Mutations in an antibody Fv modelled against a Hungatella isochorismatase family protein

The target is an isochorismatase family protein from Hungatella, possibly one domain of it: MIRRICCAFSDPGLLELLHQHSVTEIEIIGTDGCCCVASSAVDACKSGFHVTLPCEFIGVRNMAKFKERKKKLAEDGITIL

The starting Fv has heavy (HC) and light (LC) chains, each numbered sequentially: VH: QVQLQESGPGLVAPSQSLSITCTVSGFSLRHDIFNWVRQPPGKGLEWLGMIVSERYIRYNSALKSRLSISKDNSKSQVFLKMNSLHTDDTARYYCARGTHKGLDYWGQGTTVTVSS VL: DIVLTQSPASLSASVGETVTITCRASGNNIVDLAWYQQKQGKSPQLLVYYYDDLADGVPSRFSGSGSGTQYSLKINSLQPDDFGSYYCQHTSGPYTFGGGTKLEIK

Predicted complex (target, then binder):
């Protein structure tokens, strides 16, 4: 099951709730791509979800920094659109 | 070894539908991004659409009403369907794997001619 | 949608010359930009991604650059195998191609 969420600011209960509802894949959107979005993506990936970042719905302040962040996120197996 | 190979009908009459199959080997179909791109004879590349999952499909906005992209992970195949063909749809059709870097693996393409 | 305008549309050059092909984006800060080479009768091949990162196996005489709305592909010391068509593409939605630049031997 795929679910789209806004980035979750330090809410560990959300990932557990998603598991309980048989969610296996999530899309993360929001602002900022280098901060909240990236942190949430890494946490969800570590929790066993497949994570997708649809960049058209992700706000970034610094595009050059986000370019470098995306490379690292992709290395972790996160799908970047 | 990564390979993509397109298989299509060759010749199709106007107003009919086009179906092309891309057979993929050497990487996971489940989470990779697959793109369709076409090139009319002597002209440039035109992006048609992409699929990541059944719930994440994007189309060229000018062609969206006529396009359908799908895949079958168990067969390692990606499909393109285009309805209501015109002679202007004559082109070489490519499937390509995308990543955050761009389209890094391309099939050889298959030519489709739309003619009476 | 993002429009990518390539220039020149065609270019004649000799082996050993240095050429520059440009791609102008209608949107701002388009860091997700790729360059492709397409030799006659062949599929396109990725040359550059993120506007200035070289793809694996691409010779270092190719380089990408740019900022804001202006992006360039430079080919130093042109080789016979470099003739063909070149395309830029925006690689995070929308996924638009530029119109292409045909590089011909003089």
């Amino acid at each position: 099951m795929i679910r789209r969420i806004c980035c979750a600011f330090s809410d560990p209960g959300l990932l557990e709730l998603l598991h309980q509802h048989s969610v296996t894949e999530i899309e993360i959107i929001g602002t900022d791509g280098c901060c909240c979005v990236a942190s949430s993506a890494v946490d969800a990936c570590k929790s066993g979800f497949h994570v997708t970042l649809p960049c058209e719905f992700i706000g970034v302040r610094n595009m050059a920094k986000f370019k470098e962040r995306k490379k690292k996120l992709a290395e972790d197996g996160i799908t970047i659109l | 070894q990564v390979q993509l190979q397109e298989s299509g009908p060759g010749l199709v009459a106007p107003s009919q539908s086009l179906s092309i199959t891309c057979t993929v080997s050497g990487f996971s179909l489940r989470h990779d991004i697959f793109n369709w791109v076409r090139q009319p004879p002597g002209k440039g590349l035109e992006w048609l659409g992409m699929i990541v999952s059944e719930r994440y499909i994007r189309y060229n906005s000018a062609l969206k009403s006529r396009l359908s992209i799908s895949k079958d992970n168990s067969k390692s195949q990606v499909f393109l369907k285009m309805n209501s063909l015109h002679t202007d749809d004559t082109a070489r059709y490519y499937c390509a794997r995308g990543t955050h870097k761009g389209l890094d693996y391309w099939g050889q393409g298959t030519t489709v001619t739309v003619s009476s | 949608d993002i429009v990518l305008t390539q220039s020149p549309a065609s270019l004649s050059a000799s082996v050993g010359e240095t050429v520059t092909i440009t791609c102008r984006a209608s949107g701002n800060n388009i860091v997700d930009l790729a360059w492709y080479q397409q030799k006659q009768g062949k599929s396109p091949q990725l040359l550059v991604y993120y506007y200035d990162d070289l793809a694996d196996g691409v010779p270092s005489r190719f380089s990408g650059s740019g900022s804001g709305t202006q992006y360039s592909l430079k080919i130093n010391s042109l080789q016979p195998d470099d003739f063909g068509s070149y395309y830029c593409q925006h690689t995070s939605g929308p996924y638009t191609f530029g119109g292409g630049t045909k590089l011909e031997i003089k």

All structures and binding outcomes here are computed predictions, and none comes from an experiment.

Round 1 tests HC R58Y with LC S92G. HC R58 forms a salt bridge with target E56 and lies near target R4, while LC S92 grazes target L81. By the model, the variant is less likely to bind than the starting design, which remains the current lead. It has no reliable pose, but tyrosine cannot form the salt bridge, which may contribute.

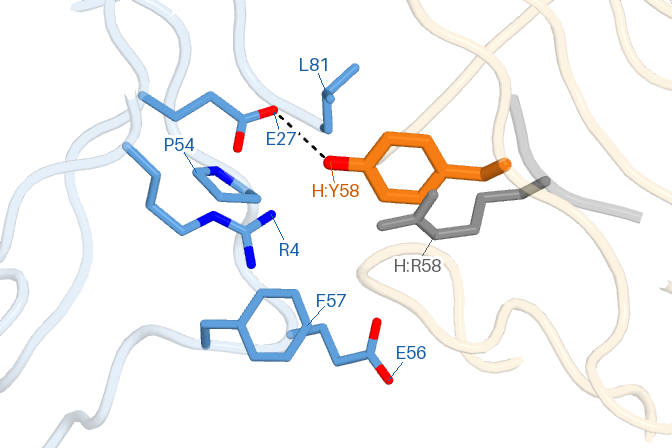
HC R58Y near target R4, E56 and F57, with the old side chain gray, the new one orange and target residues blue. The close-ups each come from a single predicted structure, whose polar contacts are dashed; the text counts only contacts that most of the models share.

Round 2 pairs HC S53D with LC D52L. HC S53 brushes target I2, and LC D52 forms a salt bridge with target K67. The predicted chance of binding is about the same, and neither mutation is kept. HC D53 lies near the like charge of target E25 and LC L52 only skims K67, while HC Y56 gains a hydrogen bond to target E27. The lost salt bridge appears dispensable here.

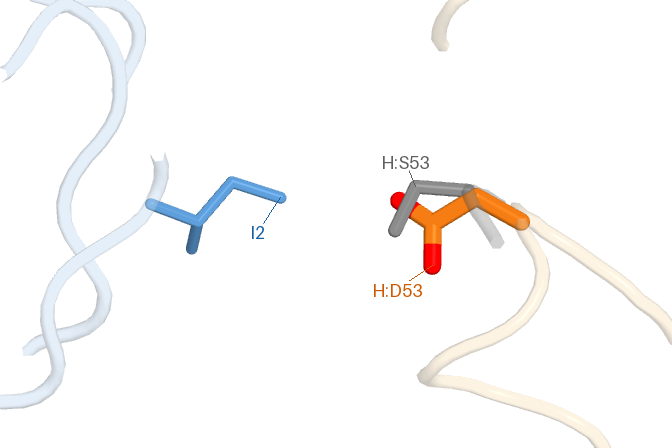
HC S53D beside target I2.

Round 3 makes LC D32T/Y51L, replacing an aspartate paired with target K70 and a tyrosine at the edge of target K67. The model finds binding far less likely and cannot place the Fv with confidence. Threonine leaves the helical K70 without its counter-charge, a plausible cause, although the two mutations are not separated.

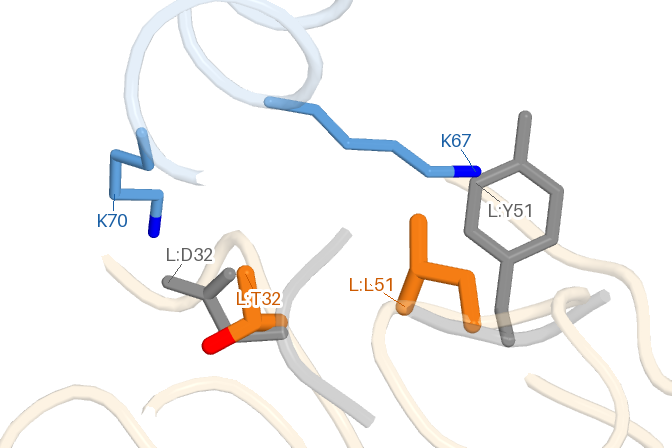
LC D32T/Y51L with target K67 and K70.

In round 4, LC Y50D/Y51S replaces two neighbouring CDR-L2 rings. LC Y50 packs against target K67, K70 and K71, and LC Y51 lightly touches K67. This variant is much less likely to bind, by the model, and its pose is uncertain. Lysines have long hydrocarbon stems that a ring can cover, and an added negative charge seemingly cannot make up for losing both rings.

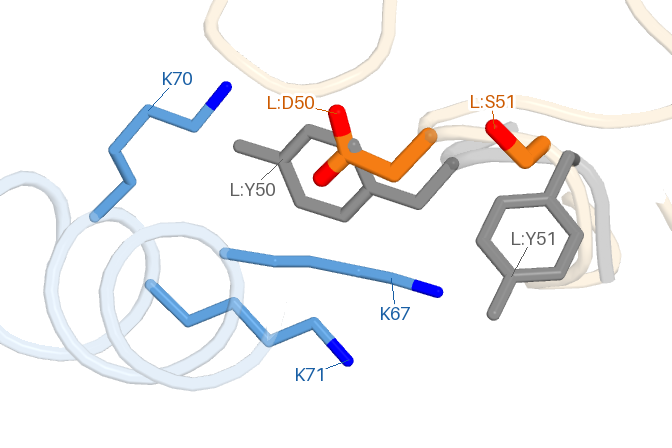
LC Y50D/Y51S with target K67, K70 and K71.

Round 5 combines LC Y50S/D52E, changing the ring on those lysines and the aspartate paired with target K67. Binding becomes less likely in the model. LC E52 keeps the salt bridge, but LC S50 reaches only K67. The loss of packing on target K70 and K71 is the likelier cause.

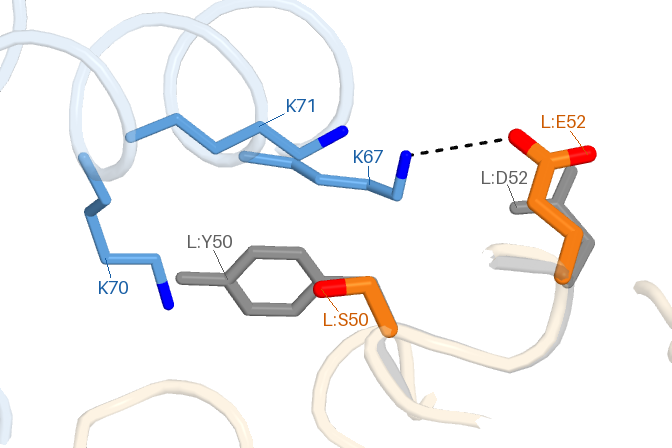
LC Y50S/D52E with target K67, K70 and K71.

Round 6 tests LC V31P/S92I, where the valine rests on target M63 and the serine just reaches target L81. The model sees about the same likelihood of binding, so the current lead stands. LC P31 still meets M63, and LC I92 packs against target C55 and E56. Branched bulk evidently fits beside this target loop, without a net gain in this pairing.

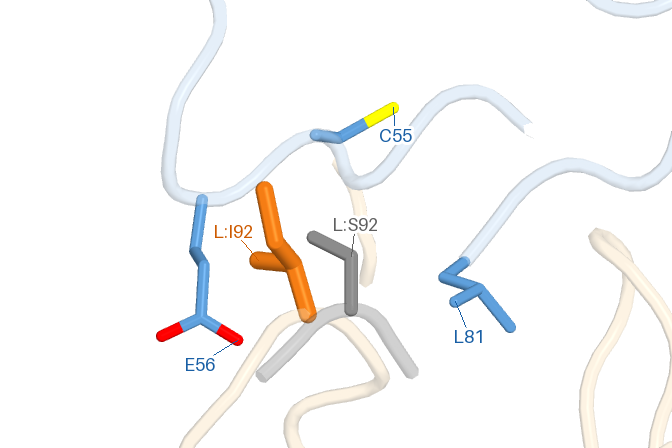
LC S92I with target C55, E56 and L81.

Round 7 joins HC H100Y to LC D52E. The CDR-H3 histidine sits against target K71, A74 and I80, and the aspartate pairs with target K67. The result is less likely to bind, by the model, and has no dependable pose. Since LC E52 retains its salt bridge in round 5, suspicion falls on the tyrosine, which may be too large for the site.

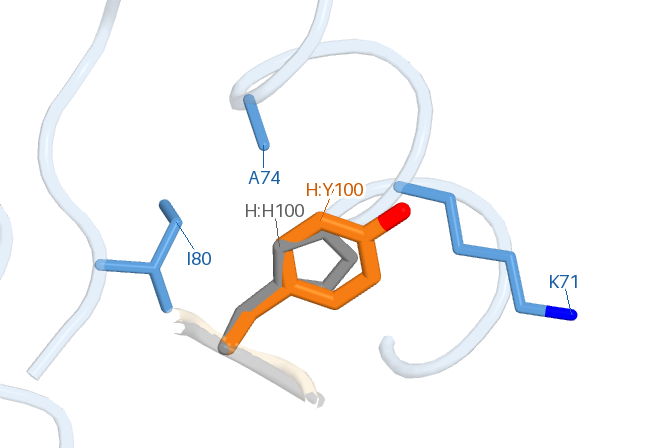
HC H100Y with target K71, A74 and I80.

Round 8 introduces HC H100V and LC Y95V, changing the same histidine and a tyrosine that grazes target L81. The modelled likelihood of binding falls sharply, and no pose is trustworthy. A short, branched valine may fail to span the gap between the target's helix and strand as the histidine ring does, though LC Y95V could also contribute.

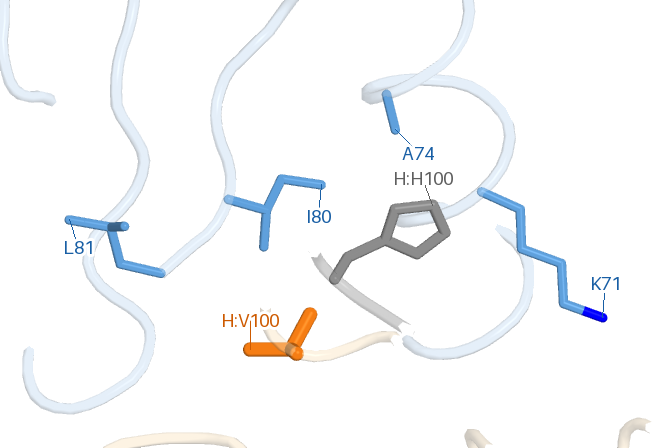
HC H100V with target K71, A74, I80 and L81.

Round 9 makes LC D32W/D53S, replacing the aspartates paired with target K70 and K71, respectively. By the model, binding is far less likely. The Fv's position is unresolved, but neither new residue can offset a lysine's charge, and tryptophan adds considerable bulk. As in round 3, the result suggests that this helix needs acidic partners.

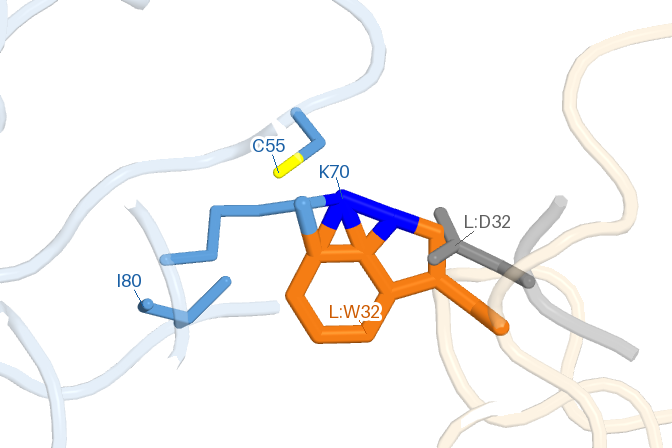
LC D32W with target C55, K70 and I80.

Round 10 tests HC R30N/H31S. The arginine pairs with target E25, while the histidine packs against target H50 and hydrogen-bonds to it and, through backbone, to target T79. Predicted binding is about as likely as before, and the mutations are dropped. The pose shifts, and neither new residue holds a steady contact. HC Y56 gains a hydrogen bond to target E27 and LC D53 a salt bridge to target K67, which may compensate.

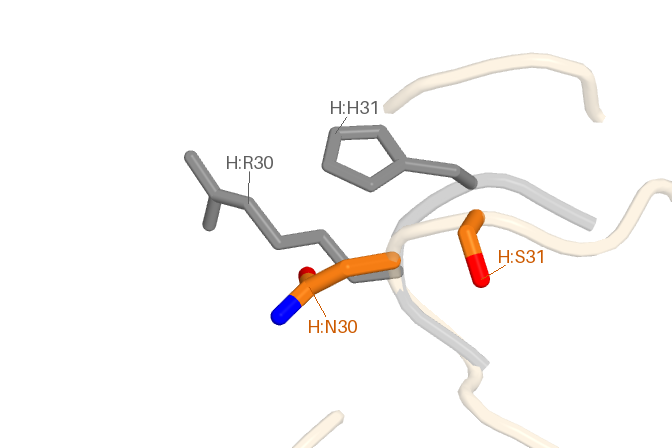
HC R30N/H31S, with the old binder laid onto the new pose and no target residue close enough to draw.

Round 11 pairs HC R58Q, at the salt bridge to target E56, with LC Y51R, at the margin of target K67. The model rates this design much less likely to bind and offers no firm pose. Glutamine removes the charge facing E56, and arginine brings a positive charge toward the lysine-rich helix. Either could be responsible.

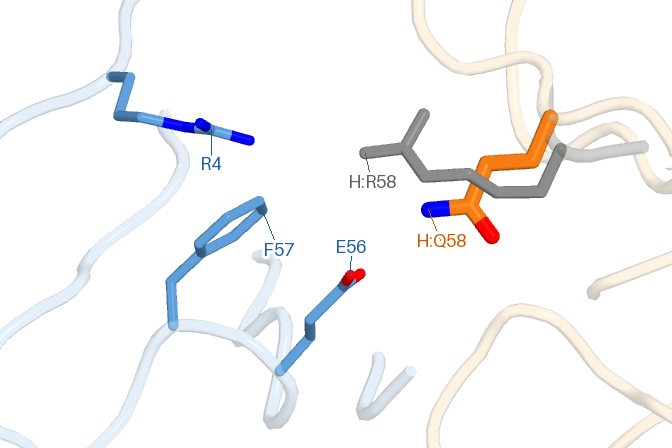
HC R58Q with target R4, E56 and F57.

Round 12 makes HC I33L/H100V. The isoleucine lies on target T79 and L81, and the histidine on target K71, A74 and I80. Binding is far less likely, by the model, with the pose undetermined. HC H100V is shared with round 8, which points to the histidine's importance, although it is never changed alone.

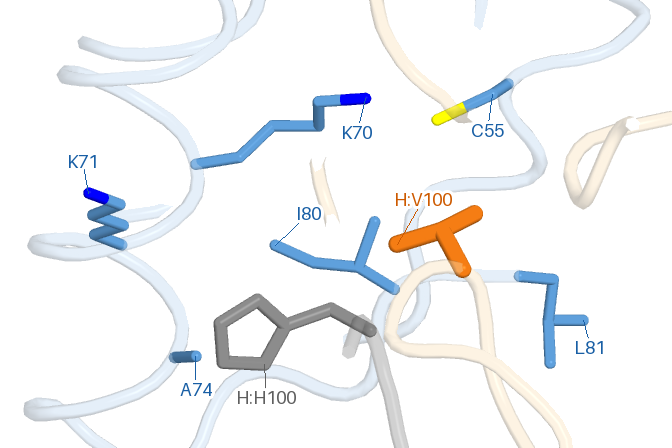
HC H100V with target K70, K71, A74, I80 and L81.

Round 13 combines HC Y56F and LC N29E. The tyrosine packs against target E27, P54 and L81 and hydrogen-bonds to target E56, while the asparagine touches target M63. The modelled chance of binding is essentially unchanged, and the starting design still leads. HC F56 lies against target E27 and T52, and LC E29 stays on M63. The tyrosine's hydroxyl therefore seems optional.

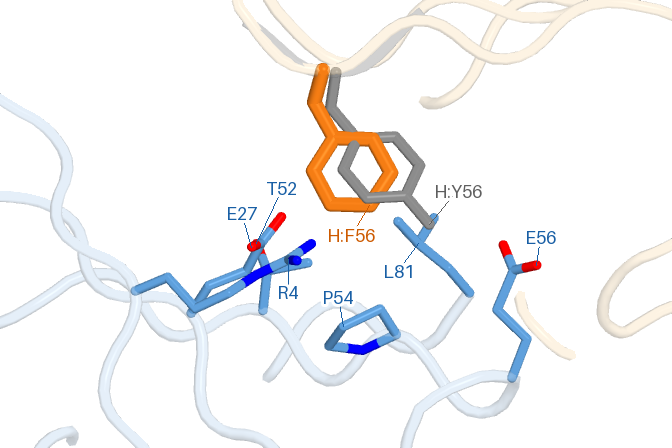
HC Y56F with target E27, T52, P54, E56 and L81.

Round 14 tests HC F34L, at a position with no steady target contact, and LC V31W, at the valine on target M63. This variant is more likely to bind, by the model, and becomes the current lead. HC L34 remains out of contact. In a shifted pose, LC W31 covers target V60 and M63, and LC Y51 packs against M63 and target K67, while HC I33 leaves target T79 and L81. Wider burial of the hydrophobic patch probably helps, though HC F34L may act indirectly.

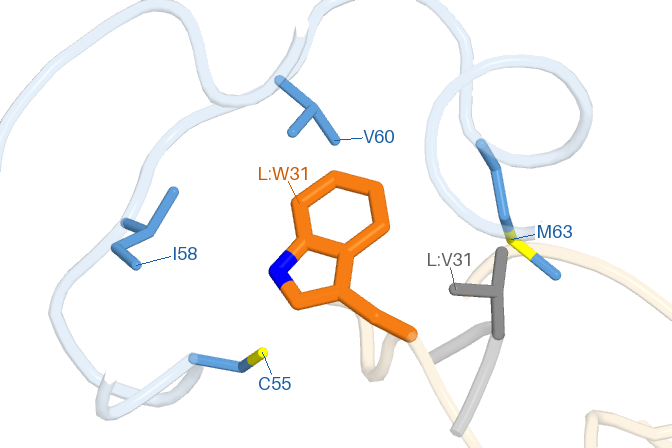
LC V31W with target V60 and M63, with the old binder laid onto the new pose.

Round 15 applies LC W31F/D52M to the new lead, changing the tryptophan on target V60 and M63 and the aspartate paired with target K67. The model judges binding less likely, and both are discarded. The pose moves again, with LC F31 meeting M63 and target A64 but missing V60, and LC M52 scarcely reaching K67. Because round 2 tolerates losing that salt bridge, the smaller ring is the likelier cause.

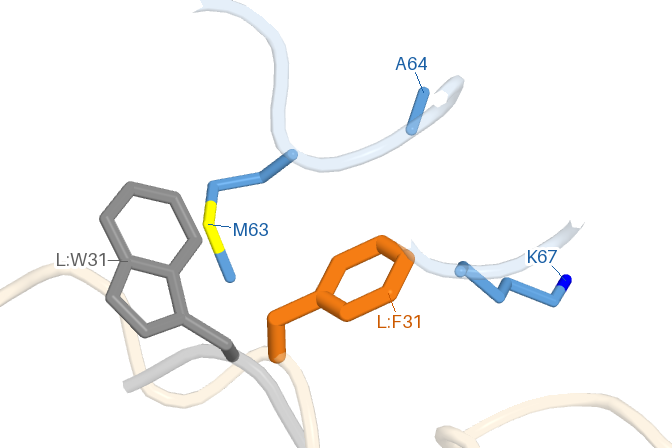
LC W31F with target M63, A64 and K67, with the old binder laid onto the new pose.

Round 16 pairs HC D32K with LC S92V. The aspartate has no steady target contact, and in the current lead the serine shares a backbone hydrogen bond with target E56. Binding is more likely in the model, and both mutations are carried forward. LC V92 packs against target C55 and E56. HC K32 makes no lasting contact, but its neighbour HC H31 gains a hydrogen bond to target E25 and packing on target H50. Isoleucine makes the same contacts as LC V92 in round 6 without a gain, so that packing may not be the whole explanation.

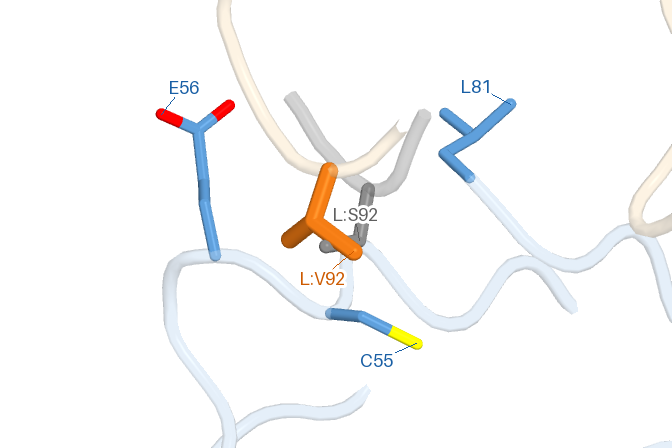
LC S92V with target C55, E56 and L81.

Round 17 makes LC N29D/P94I. The asparagine now has no steady target contact, and the proline grazes target E56. By the model, the variant is more likely to bind, and it becomes the current lead. Neither new residue holds a contact, and HC H31 loses its packing on target E25, so the contacts do not explain the gain.

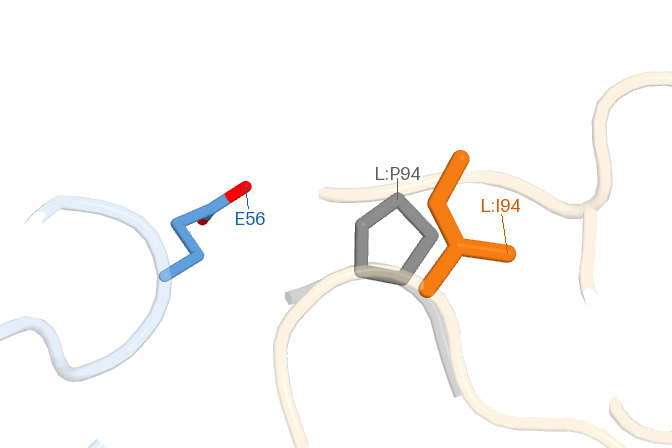
LC P94I near target E56.

The round 17 design is the best overall, carrying HC D32K/F34L and LC N29D/V31W/S92V/P94I. The model is confident of its interface and finds it far more likely to bind than the starting design.

Its sequence is: VH: QVQLQESGPGLVAPSQSLSITCTVSGFSLRHKILNWVRQPPGKGLEWLGMIVSERYIRYNSALKSRLSISKDNSKSQVFLKMNSLHTDDTARYYCARGTHKGLDYWGQGTTVTVSS VL: DIVLTQSPASLSASVGETVTITCRASGNDIWDLAWYQQKQGKSPQLLVYYYDDLADGVPSRFSGSGSGTQYSLKINSLQPDDFGSYYCQHTVGIYTFGGGTKLEIK

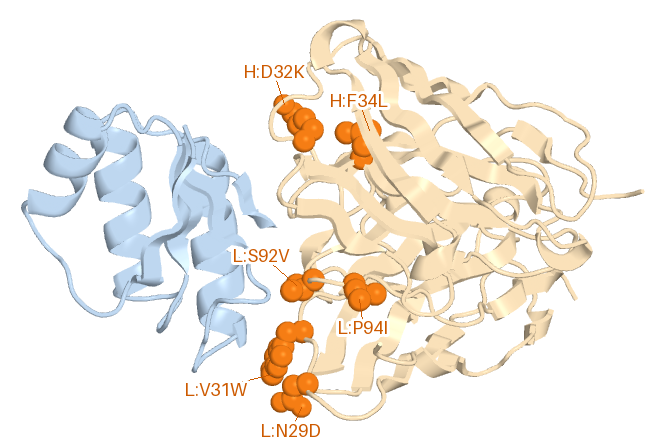
The final complex, with the target pale blue, the binder pale orange and side chains that differ from the start as orange spheres.

The predictions favor meeting the target's K67, K70 and K71 with both acids and rings. LC D32 pairs with K70, LC D53 with K67 and K71, and LC Y50 lies across all three, supported by LC Y51. The acid at LC 52 appears more replaceable. They also favor histidine at HC 100 against target K71, A74 and I80, arginine at HC 58 opposite target E56, and tryptophan at LC 31 over target M63. A branched hydrophobic residue fits at LC 92 beside target C55 and E56. HC I33, V52 and Y56 surround target L81, while the contacts of HC 30 and 31 with target E25 and H50 seem less essential.

The changes to avoid, by the model, are shrinking the rings at LC 31 or 50, neutralizing LC D32 or HC R58, replacing HC H100 with valine or tyrosine, and adding positive charge beside the target's lysines. Because every round changes two residues, each of these preferences is an inference.